Client: The target is a bacterial Sel1 repeat family protein: MPTLIDAIDRLDAGDWDGAHDIAQDDDSKDGAWLHAHIHRVEGDQGNAAYWYSRAGRAPFTGTFEEERAEMRHAFTG

The starting antibody Fv, numbered sequentially along each chain, is: VH: QVQLVQSGAEVKKPGASVKVSCKASGYTFTKFPINWMRQAPGQGLEWMGWIVHIGGTAKYADKFQGRVTFTLDTSISTAYMELSRLRSDDTAVYYCARDSEKFAYVFAYWGQGTLVTVSS VL: DVVMTQSPLSLPVTLGQPASISCRSSQSDPRYIRRAQRHWYLQKPGQSPQLLIYKVSNLASGVPDRFSGSGSGTDFTLKISRVEAEDVGVYYCMQSYDTTATFGQGTKLEIK

In silico complex, binder last:
Amino acid sequence: MPTLIDAIDRLDAGDWDGAHDIAQDDDSKDGAWLHAHIHRVEGDQGNAAYWYSRAGRAPFTGTFEEERAEMRHAFTG
Amino acid sequence: QVQLVQSGAEVKKPGASVKVSCKASGYTFTKFPINWMRQAPGQGLEWMGWIVHIGGTAKYADKFQGRVTFTLDTSISTAYMELSRLRSDDTAVYYCARDSEKFAYVFAYWGQGTLVTVSS
Amino acid sequence: DVVMTQSPLSLPVTLGQPASISCRSSQSDPRYIRRAQRHWYLQKPGQSPQLLIYKVSNLASGVPDRFSGSGSGTDFTLKISRVEAEDVGVYYCMQSYDTTATFGQGTKLEIK
Repeated sequence: MPTLIDAIDRLDAGDWDGAHDIAQDDDSKDGAWLHAHIHRVEGDQGNAAYWYSRAGRAPFTGTFEEERAEMRHAFTG
Repeated sequence: QVQLVQSGAEVKKPGASVKVSCKASGYTFTKFPINWMRQAPGQGLEWMGWIVHIGGTAKYADKFQGRVTFTLDTSISTAYMELSRLRSDDTAVYYCARDSEKFAYVFAYWGQGTLVTVSS
Repeated sequence: DVVMTQSPLSLPVTLGQPASISCRSSQSDPRYIRRAQRHWYLQKPGQSPQLLIYKVSNLASGVPDRFSGSGSGTDFTLKISRVEAEDVGVYYCMQSYDTTATFGQGTKLEIK
């Protein structure tokens, strides 16, 4: 099973579809956060808001790279 | 213990608007999207869209874009659906629903439905 | 737009006999298939819809084990091993994809 860390690695490598597949298949709140980030990067603020809501998080206000760093830190525990 | 309680039946004339309320209890209202569906007499269910607390953000199915507005009043844990420029084919039972705890679009909790009748 | 097609639309069944309802998605794109999730709802006469099966094959709480779901790709099936009087109603498949949802047109199950 691919992990959420694998998904972030895919995002860093430019594999947006692969990362999106992992996020869509993950039912956790952390998966919802990753899903929201992907939509934020795509510029779809509406879909991003949906997934931030599922994640129980406010929309991230920093850079895309800052958000990925924070997710990577949170997901490695 | 999760409950969604909707406002009562309404009768409207073509061209009017209707606003249906959906009061939530038994959970933290802002943590879950509210979805809206409708069902015309003798017809199937149609998904109308959703609203989330974050920014009051809503998504509408294409069929309803431009005529429907979803809003929230978080102080009373209530969602609203307003449909404008009503036509006779908007006669339907309107439902609000909430997802299960774990899974998006697994609608585990439904309101009782609100019949809106549009007649001339 | 994605269309969910149910078959049959009308399903008269003798009490105690099995029943089967099919649902097919019009979208065959592999990306869509990988991401879409599929669910079943039952609407008994005069009631709100209720969740029956989620994510293809998982029974909702309180649903008896004579119900089962299966499927992959674009094709999904709900089965009732032995129909009881309380099973009368309209069955809807529903597909979710990201932030959108689509219902099938419904299958009316009735006792003949």

Consultant: The structures are modeled, and the binding effects estimated from them have not been tested experimentally.

Client: Would light-chain D98H, in CDR-L3, tighten or loosen the grip on the target?

Consultant: Loosen it greatly, by prediction. The aspartate hydrogen-bonds to target H39 and W51, whereas the histidine variant has no reliable modeled placement. A bulkier, mostly neutral ring probably cannot replace that carboxylate. The starting design stays.

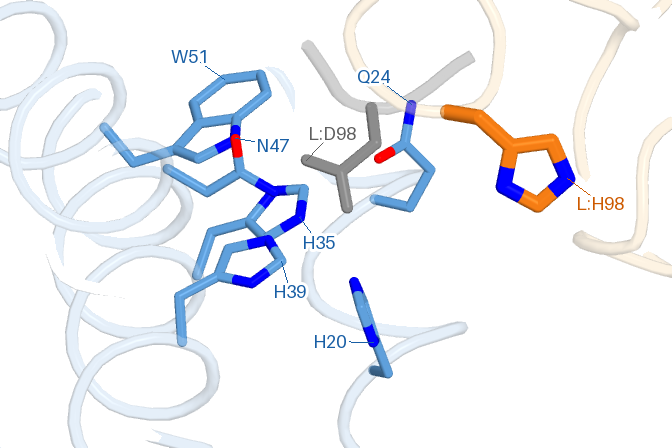
Light-chain D98H is overlaid on the earlier pose near target H39 and W51, with the old side chain gray, the new one orange and target residues blue. The close-ups each come from a single predicted structure, whose polar contacts are dashed; the discussion ignores those that don't recur across predictions.

Client: Assess whether heavy-chain V52I, in CDR-H2, damages binding.

Consultant: It does; predicted binding suffers, so valine stays. Both residues rest against target A49, Y50 and S53, but heavy-chain I54 loses contact with target A49, and heavy-chain T57 with target G46. The extra carbon may nudge the loop away.

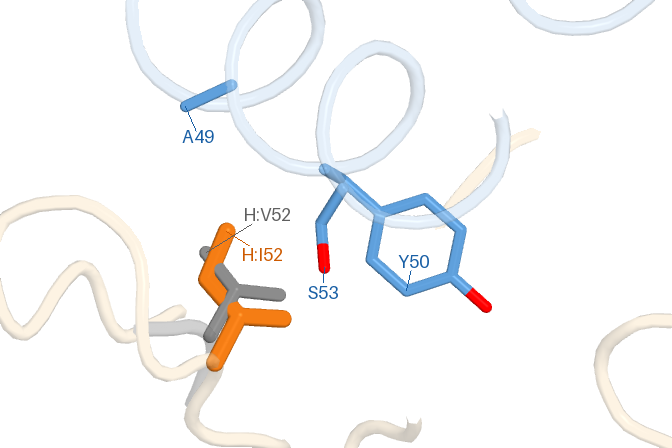
Heavy-chain V52I is shown with target A49, Y50 and S53.

Client: Gain, loss or no change from heavy-chain K31Q, in CDR-H1?

Consultant: Essentially no change is predicted. Lysine only grazes target S53, and glutamine only grazes target K29, S53 and R54, so the charge seems unimportant at this edge. Neutral changes like this are not carried forward.

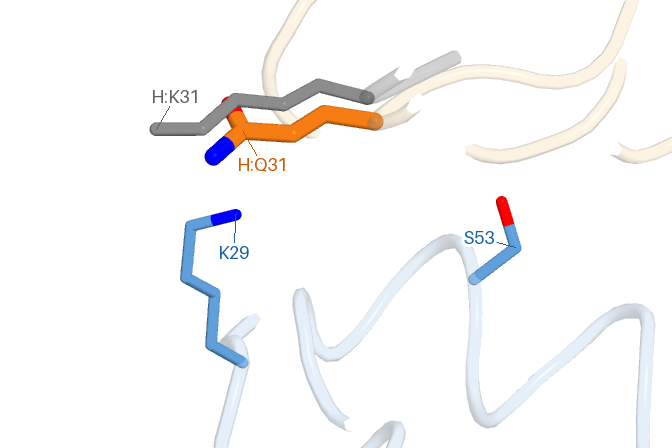
Heavy-chain K31Q appears beside target K29 and S53.

Client: Is binding lost with heavy-chain T57M, in CDR-H2?

Consultant: No, it's predicted to be preserved. Methionine keeps threonine's contacts with target G46 and A49 and reaches target Q45, while heavy-chain W50 picks up target G46. The added contact brings no clear benefit, so threonine stays.

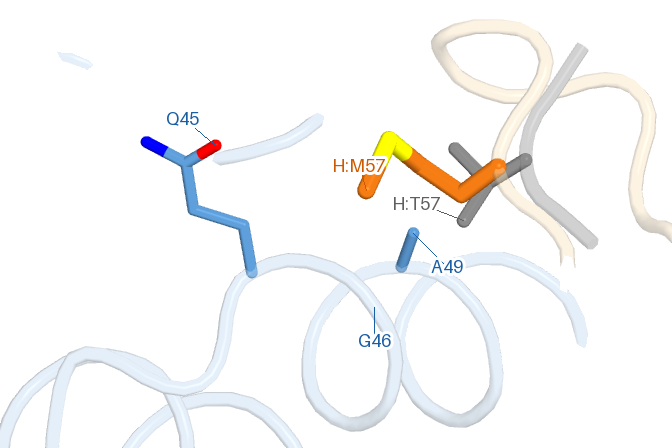
Heavy-chain T57M is shown with target Q45, G46 and A49.

Client: Judge the heavy-chain P33F variant, in CDR-H1: does binding drop?

Consultant: Yes, predicted binding drops sharply. Proline sits against target Y50 and R54; with phenylalanine, no dependable bound arrangement emerges. The large ring probably cannot fit, and proline may also help shape the loop, so it remains.

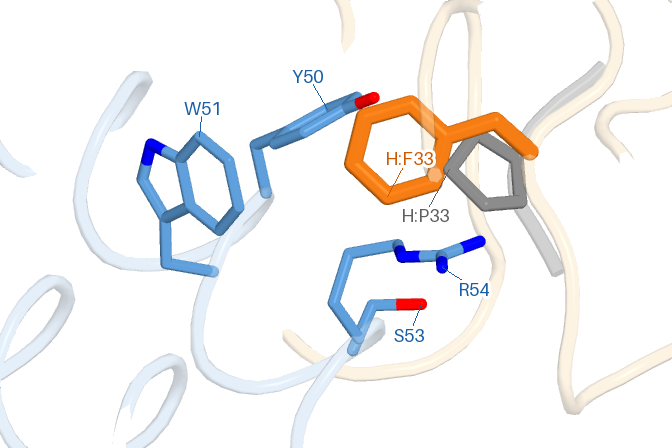
Heavy-chain P33F is overlaid on the earlier pose near target Y50 and R54.

Client: Would heavy-chain D99E, in CDR-H3, tighten or loosen the grip?

Consultant: Tighten it, the predictions say. Glutamate keeps aspartate's hydrogen bond to target Y50 and salt bridge to target R54, and also packs against that tyrosine. Its extra methylene seems to improve the fit while preserving the charge. This change joins the best design so far, the baseline for the next trial.

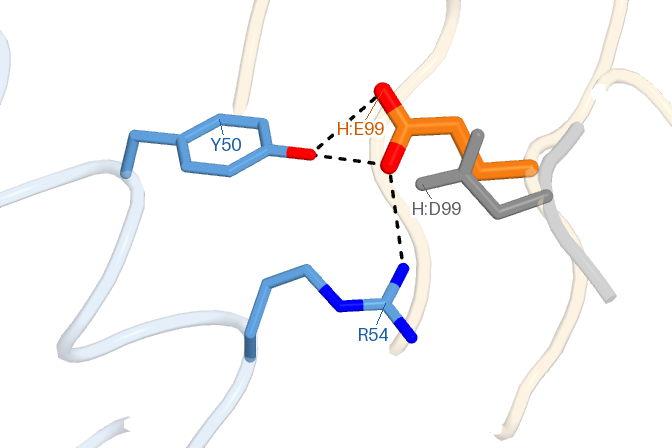
Heavy-chain D99E appears with target Y50 and R54.

Client: Assess whether heavy-chain F103Y, in CDR-H3, damages binding.

Consultant: It doesn't; modeled binding is stable. Either ring lies against target D27, and the added hydroxyl gains no hydrogen bond to the target. Phenylalanine stays.

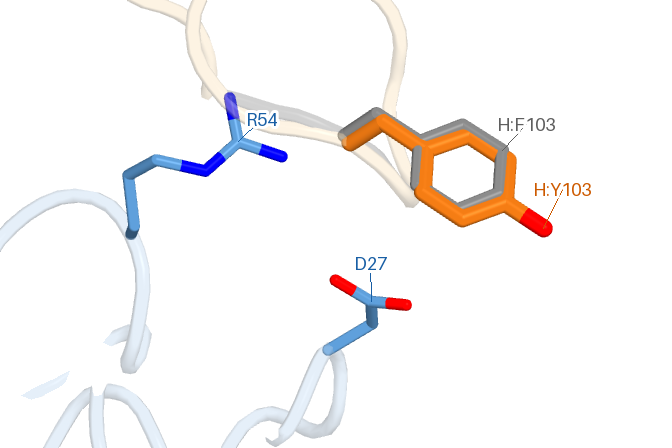
Heavy-chain F103Y is shown with target D27 and R54.

Client: Gain, loss or no change from heavy-chain F103L?

Consultant: No real change is expected, and it isn't adopted. Leucine meets target D27 as phenylalanine does, suggesting that this contact needs no aromatic ring.

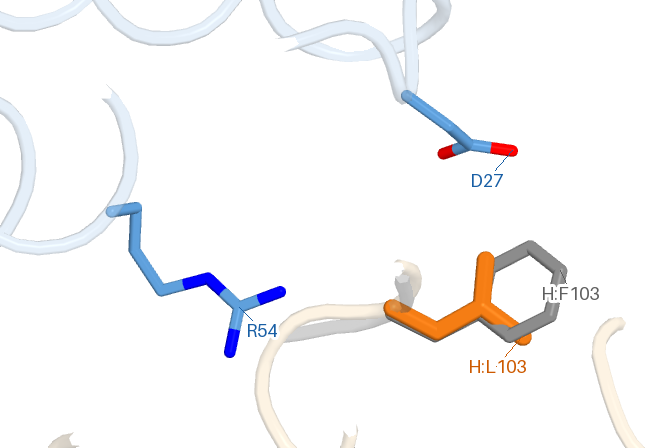
Heavy-chain F103L appears beside target D27 and R54.

Client: Is binding lost with light-chain R31K, in CDR-L1?

Consultant: No, it's preserved in the model. Arginine forms a salt bridge with target D17, while lysine finds no lasting partner. That bridge may be dispensable because light-chain R35 pairs with the same aspartate. Arginine stays.

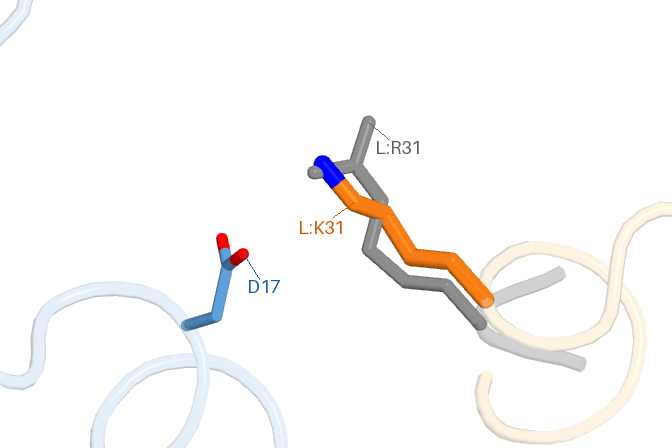
Light-chain R31K is shown with target D17.

Client: Judge the light-chain D98L variant: does binding drop?

Consultant: Yes, computed binding falls steeply. Aspartate's hydrogen bonds to target H39 and W51 vanish, and leucine merely brushes target H20, H39 and N47. Leucine is similarly branched but nonpolar, so this and the histidine trial suggest that the site depends on the carboxylate, which is kept.

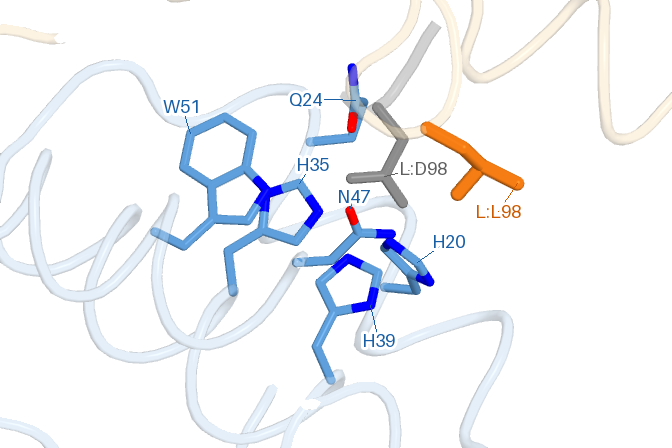
Light-chain D98L appears among target H20, H39, N47 and W51.

Client: Would heavy-chain F103E tighten or loosen the grip?

Consultant: Loosen it, by prediction, so it is set aside. An uncharged contact with target D27 gives way to a negative charge beside that aspartate. Target D27 also loses its contact with heavy-chain K102 and its salt bridge with light-chain K55. Repulsion would explain why glutamate hurts where tyrosine and leucine are tolerated.

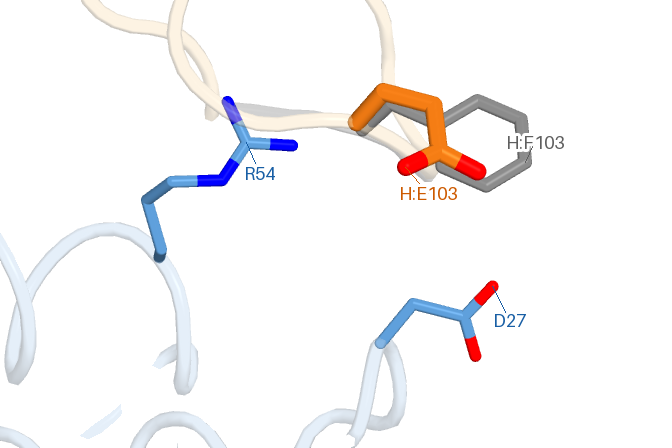
Heavy-chain F103E is shown with target D27 and R54.

Client: Assess whether heavy-chain W50E, in CDR-H2, damages binding.

Consultant: It does; predicted binding suffers badly. Tryptophan lies against target Y50, and the glutamate variant cannot be placed with confidence. Replacing a broad ring with a charge probably strips the tyrosine of a nonpolar partner. Tryptophan stays.

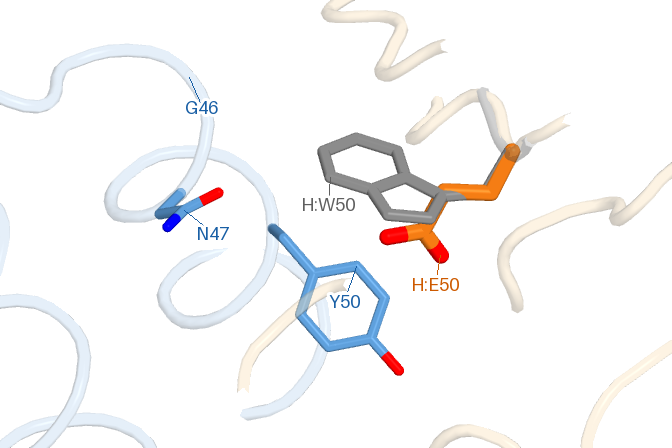
Heavy-chain W50E is overlaid on the earlier pose near target G46, N47 and Y50.

Client: Gain, loss or no change from light-chain R34K, in CDR-L1?

Consultant: A predicted loss, so arginine remains. Lysine keeps the salt bridge to target D21 and even adds packing against it, so the contacts don't explain the decline. Arginine's broader charged group may offer better geometry.

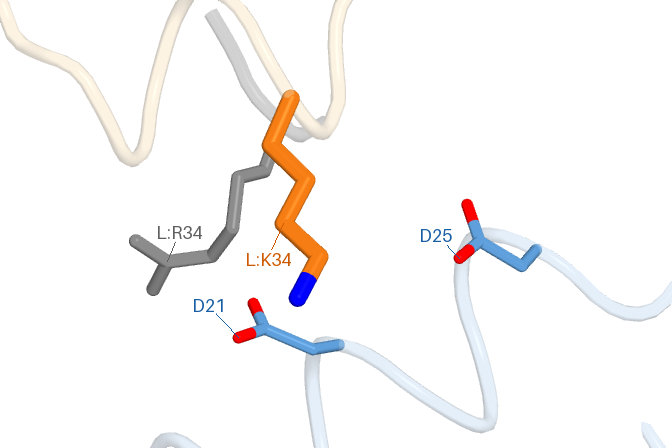
Light-chain R34K appears beside target D21 and D25.

Client: Is binding lost with heavy-chain Y105V, in CDR-H3?

Consultant: No, a gain is predicted. The tyrosine packs against target Y50, whereas valine hydrogen-bonds to it through the backbone. The smaller side chain may let the main chain settle into bonding position. This change joins heavy-chain D99E in the best design so far.

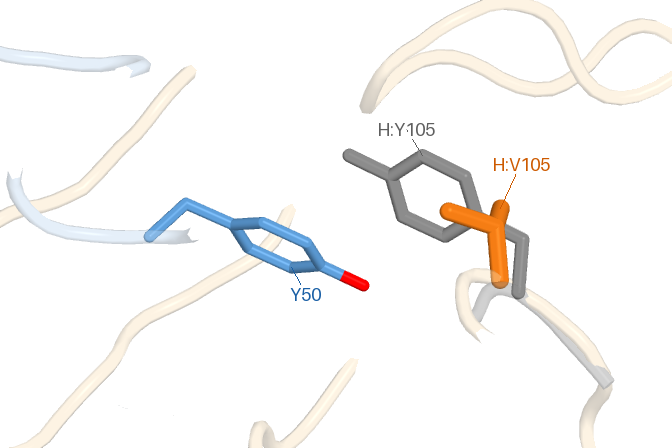
Heavy-chain Y105V is shown with target Y50.

Client: Judge the heavy-chain W50V variant: does binding drop?

Consultant: Yes, it drops in the model, and the change is discarded. Valine still touches target Y50, but heavy-chain T57 loses contact with target G46, and light-chain D98 loses a hydrogen bond it makes to target H20 in the best design so far. Tryptophan's bulk may brace the surrounding interface.

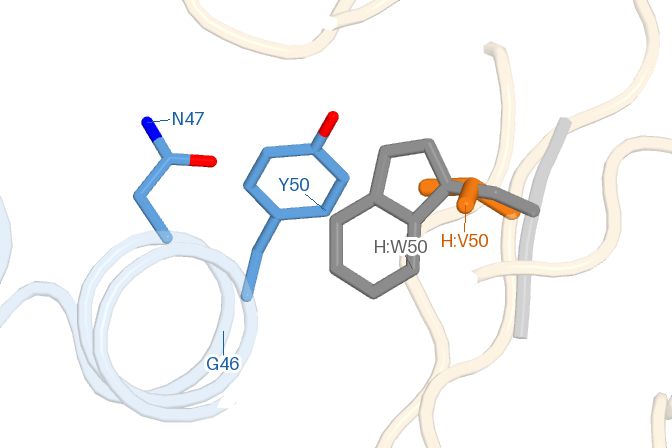
Heavy-chain W50V appears with target G46, N47 and Y50.

Client: Would light-chain Q37N, in CDR-L1, tighten or loosen the grip?

Consultant: Neither, on these predictions. Glutamine only skims target Q24, and the shorter asparagine makes no persistent contact, so there seems little to lose. Glutamine stays.

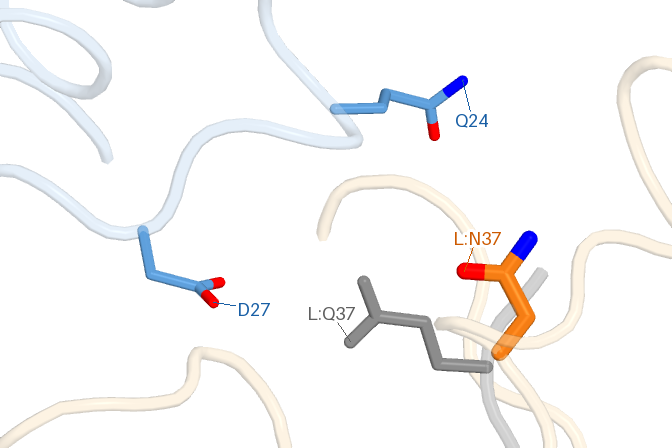
Light-chain Q37N is shown with target Q24 and D27.

Client: Assess whether heavy-chain I54V, in CDR-H2, damages binding.

Consultant: It doesn't; binding is expected to be stable. Valine keeps isoleucine's contacts with target Y52, S53 and P59 and adds target A49. Either branched hydrophobic residue appears to suit this patch, and isoleucine remains.

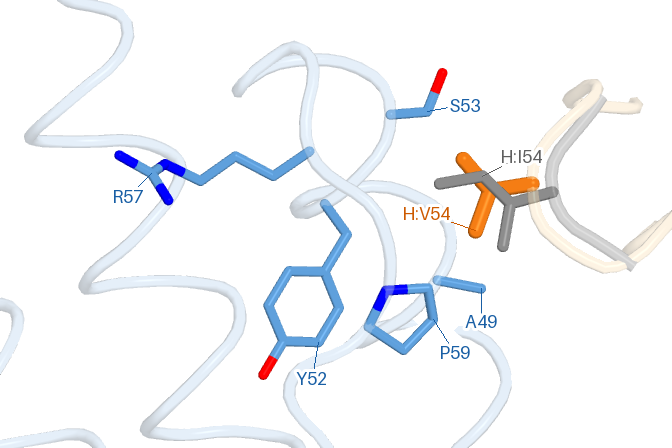
Heavy-chain I54V appears among target A49, Y52, S53 and P59.

Client: Gain, loss or no change from heavy-chain W50Y?

Consultant: A computed loss, so tryptophan stays. Both rings rest against target Y50, so the contacts alone don't explain it. Together with the glutamate and valine trials, it suggests that tryptophan's larger surface matters beyond being aromatic.

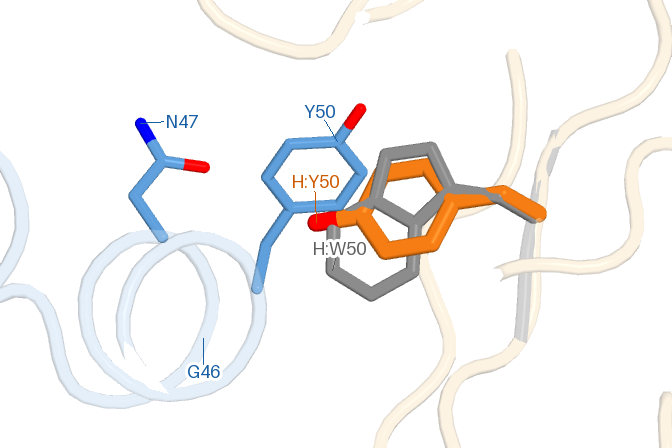
Heavy-chain W50Y is shown with target G46, N47 and Y50.

Client: Which design is best overall?

Consultant: The one carrying heavy-chain D99E and Y105V, which has a confidently modeled interface and is predicted to bind far better than the start: VH: QVQLVQSGAEVKKPGASVKVSCKASGYTFTKFPINWMRQAPGQGLEWMGWIVHIGGTAKYADKFQGRVTFTLDTSISTAYMELSRLRSDDTAVYYCARESEKFAVVFAYWGQGTLVTVSS VL: DVVMTQSPLSLPVTLGQPASISCRSSQSDPRYIRRAQRHWYLQKPGQSPQLLIYKVSNLASGVPDRFSGSGSGTDFTLKISRVEAEDVGVYYCMQSYDTTATFGQGTKLEIK

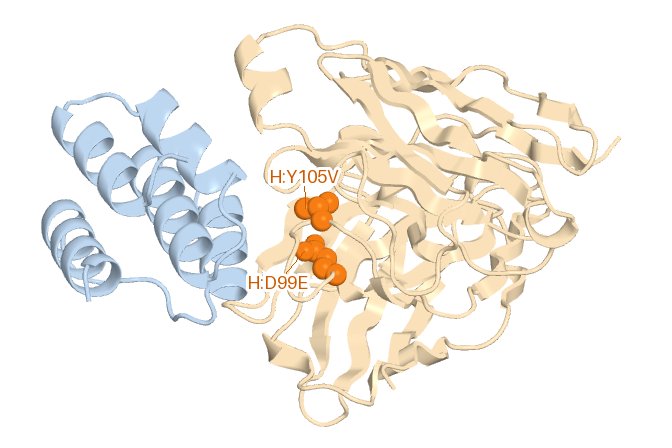
The whole final complex shows the target in pale blue and the binder in pale orange, with side chains that differ from the start as orange spheres.

Client: What does this target want from a binder?

Consultant: The predictions favor a close fit around the helical target residues Y50 and R54. On the heavy chain, that means tryptophan at 50, compact proline at 33, valine over isoleucine at 52, glutamate over aspartate at 99, and valine over tyrosine at 105, where the backbone supplies the hydrogen bond.

On the light chain, they favor aspartate at 98, hydrogen-bonded to target H20, H39 and W51, and arginine over lysine at 34, facing target D21. Light-chain R35 pairs with target D17 and D21, and light-chain K55 with target D27, though no trial changes either.

There is more freedom at heavy-chain 31, 54 and 57 and light-chain 31 and 37, and heavy-chain 103 accepts the bulky uncharged residues tried. The predictions argue against a negative charge beside target D27, a large ring at heavy-chain 33, a smaller residue at heavy-chain 50, and giving up the carboxylate at light-chain 98.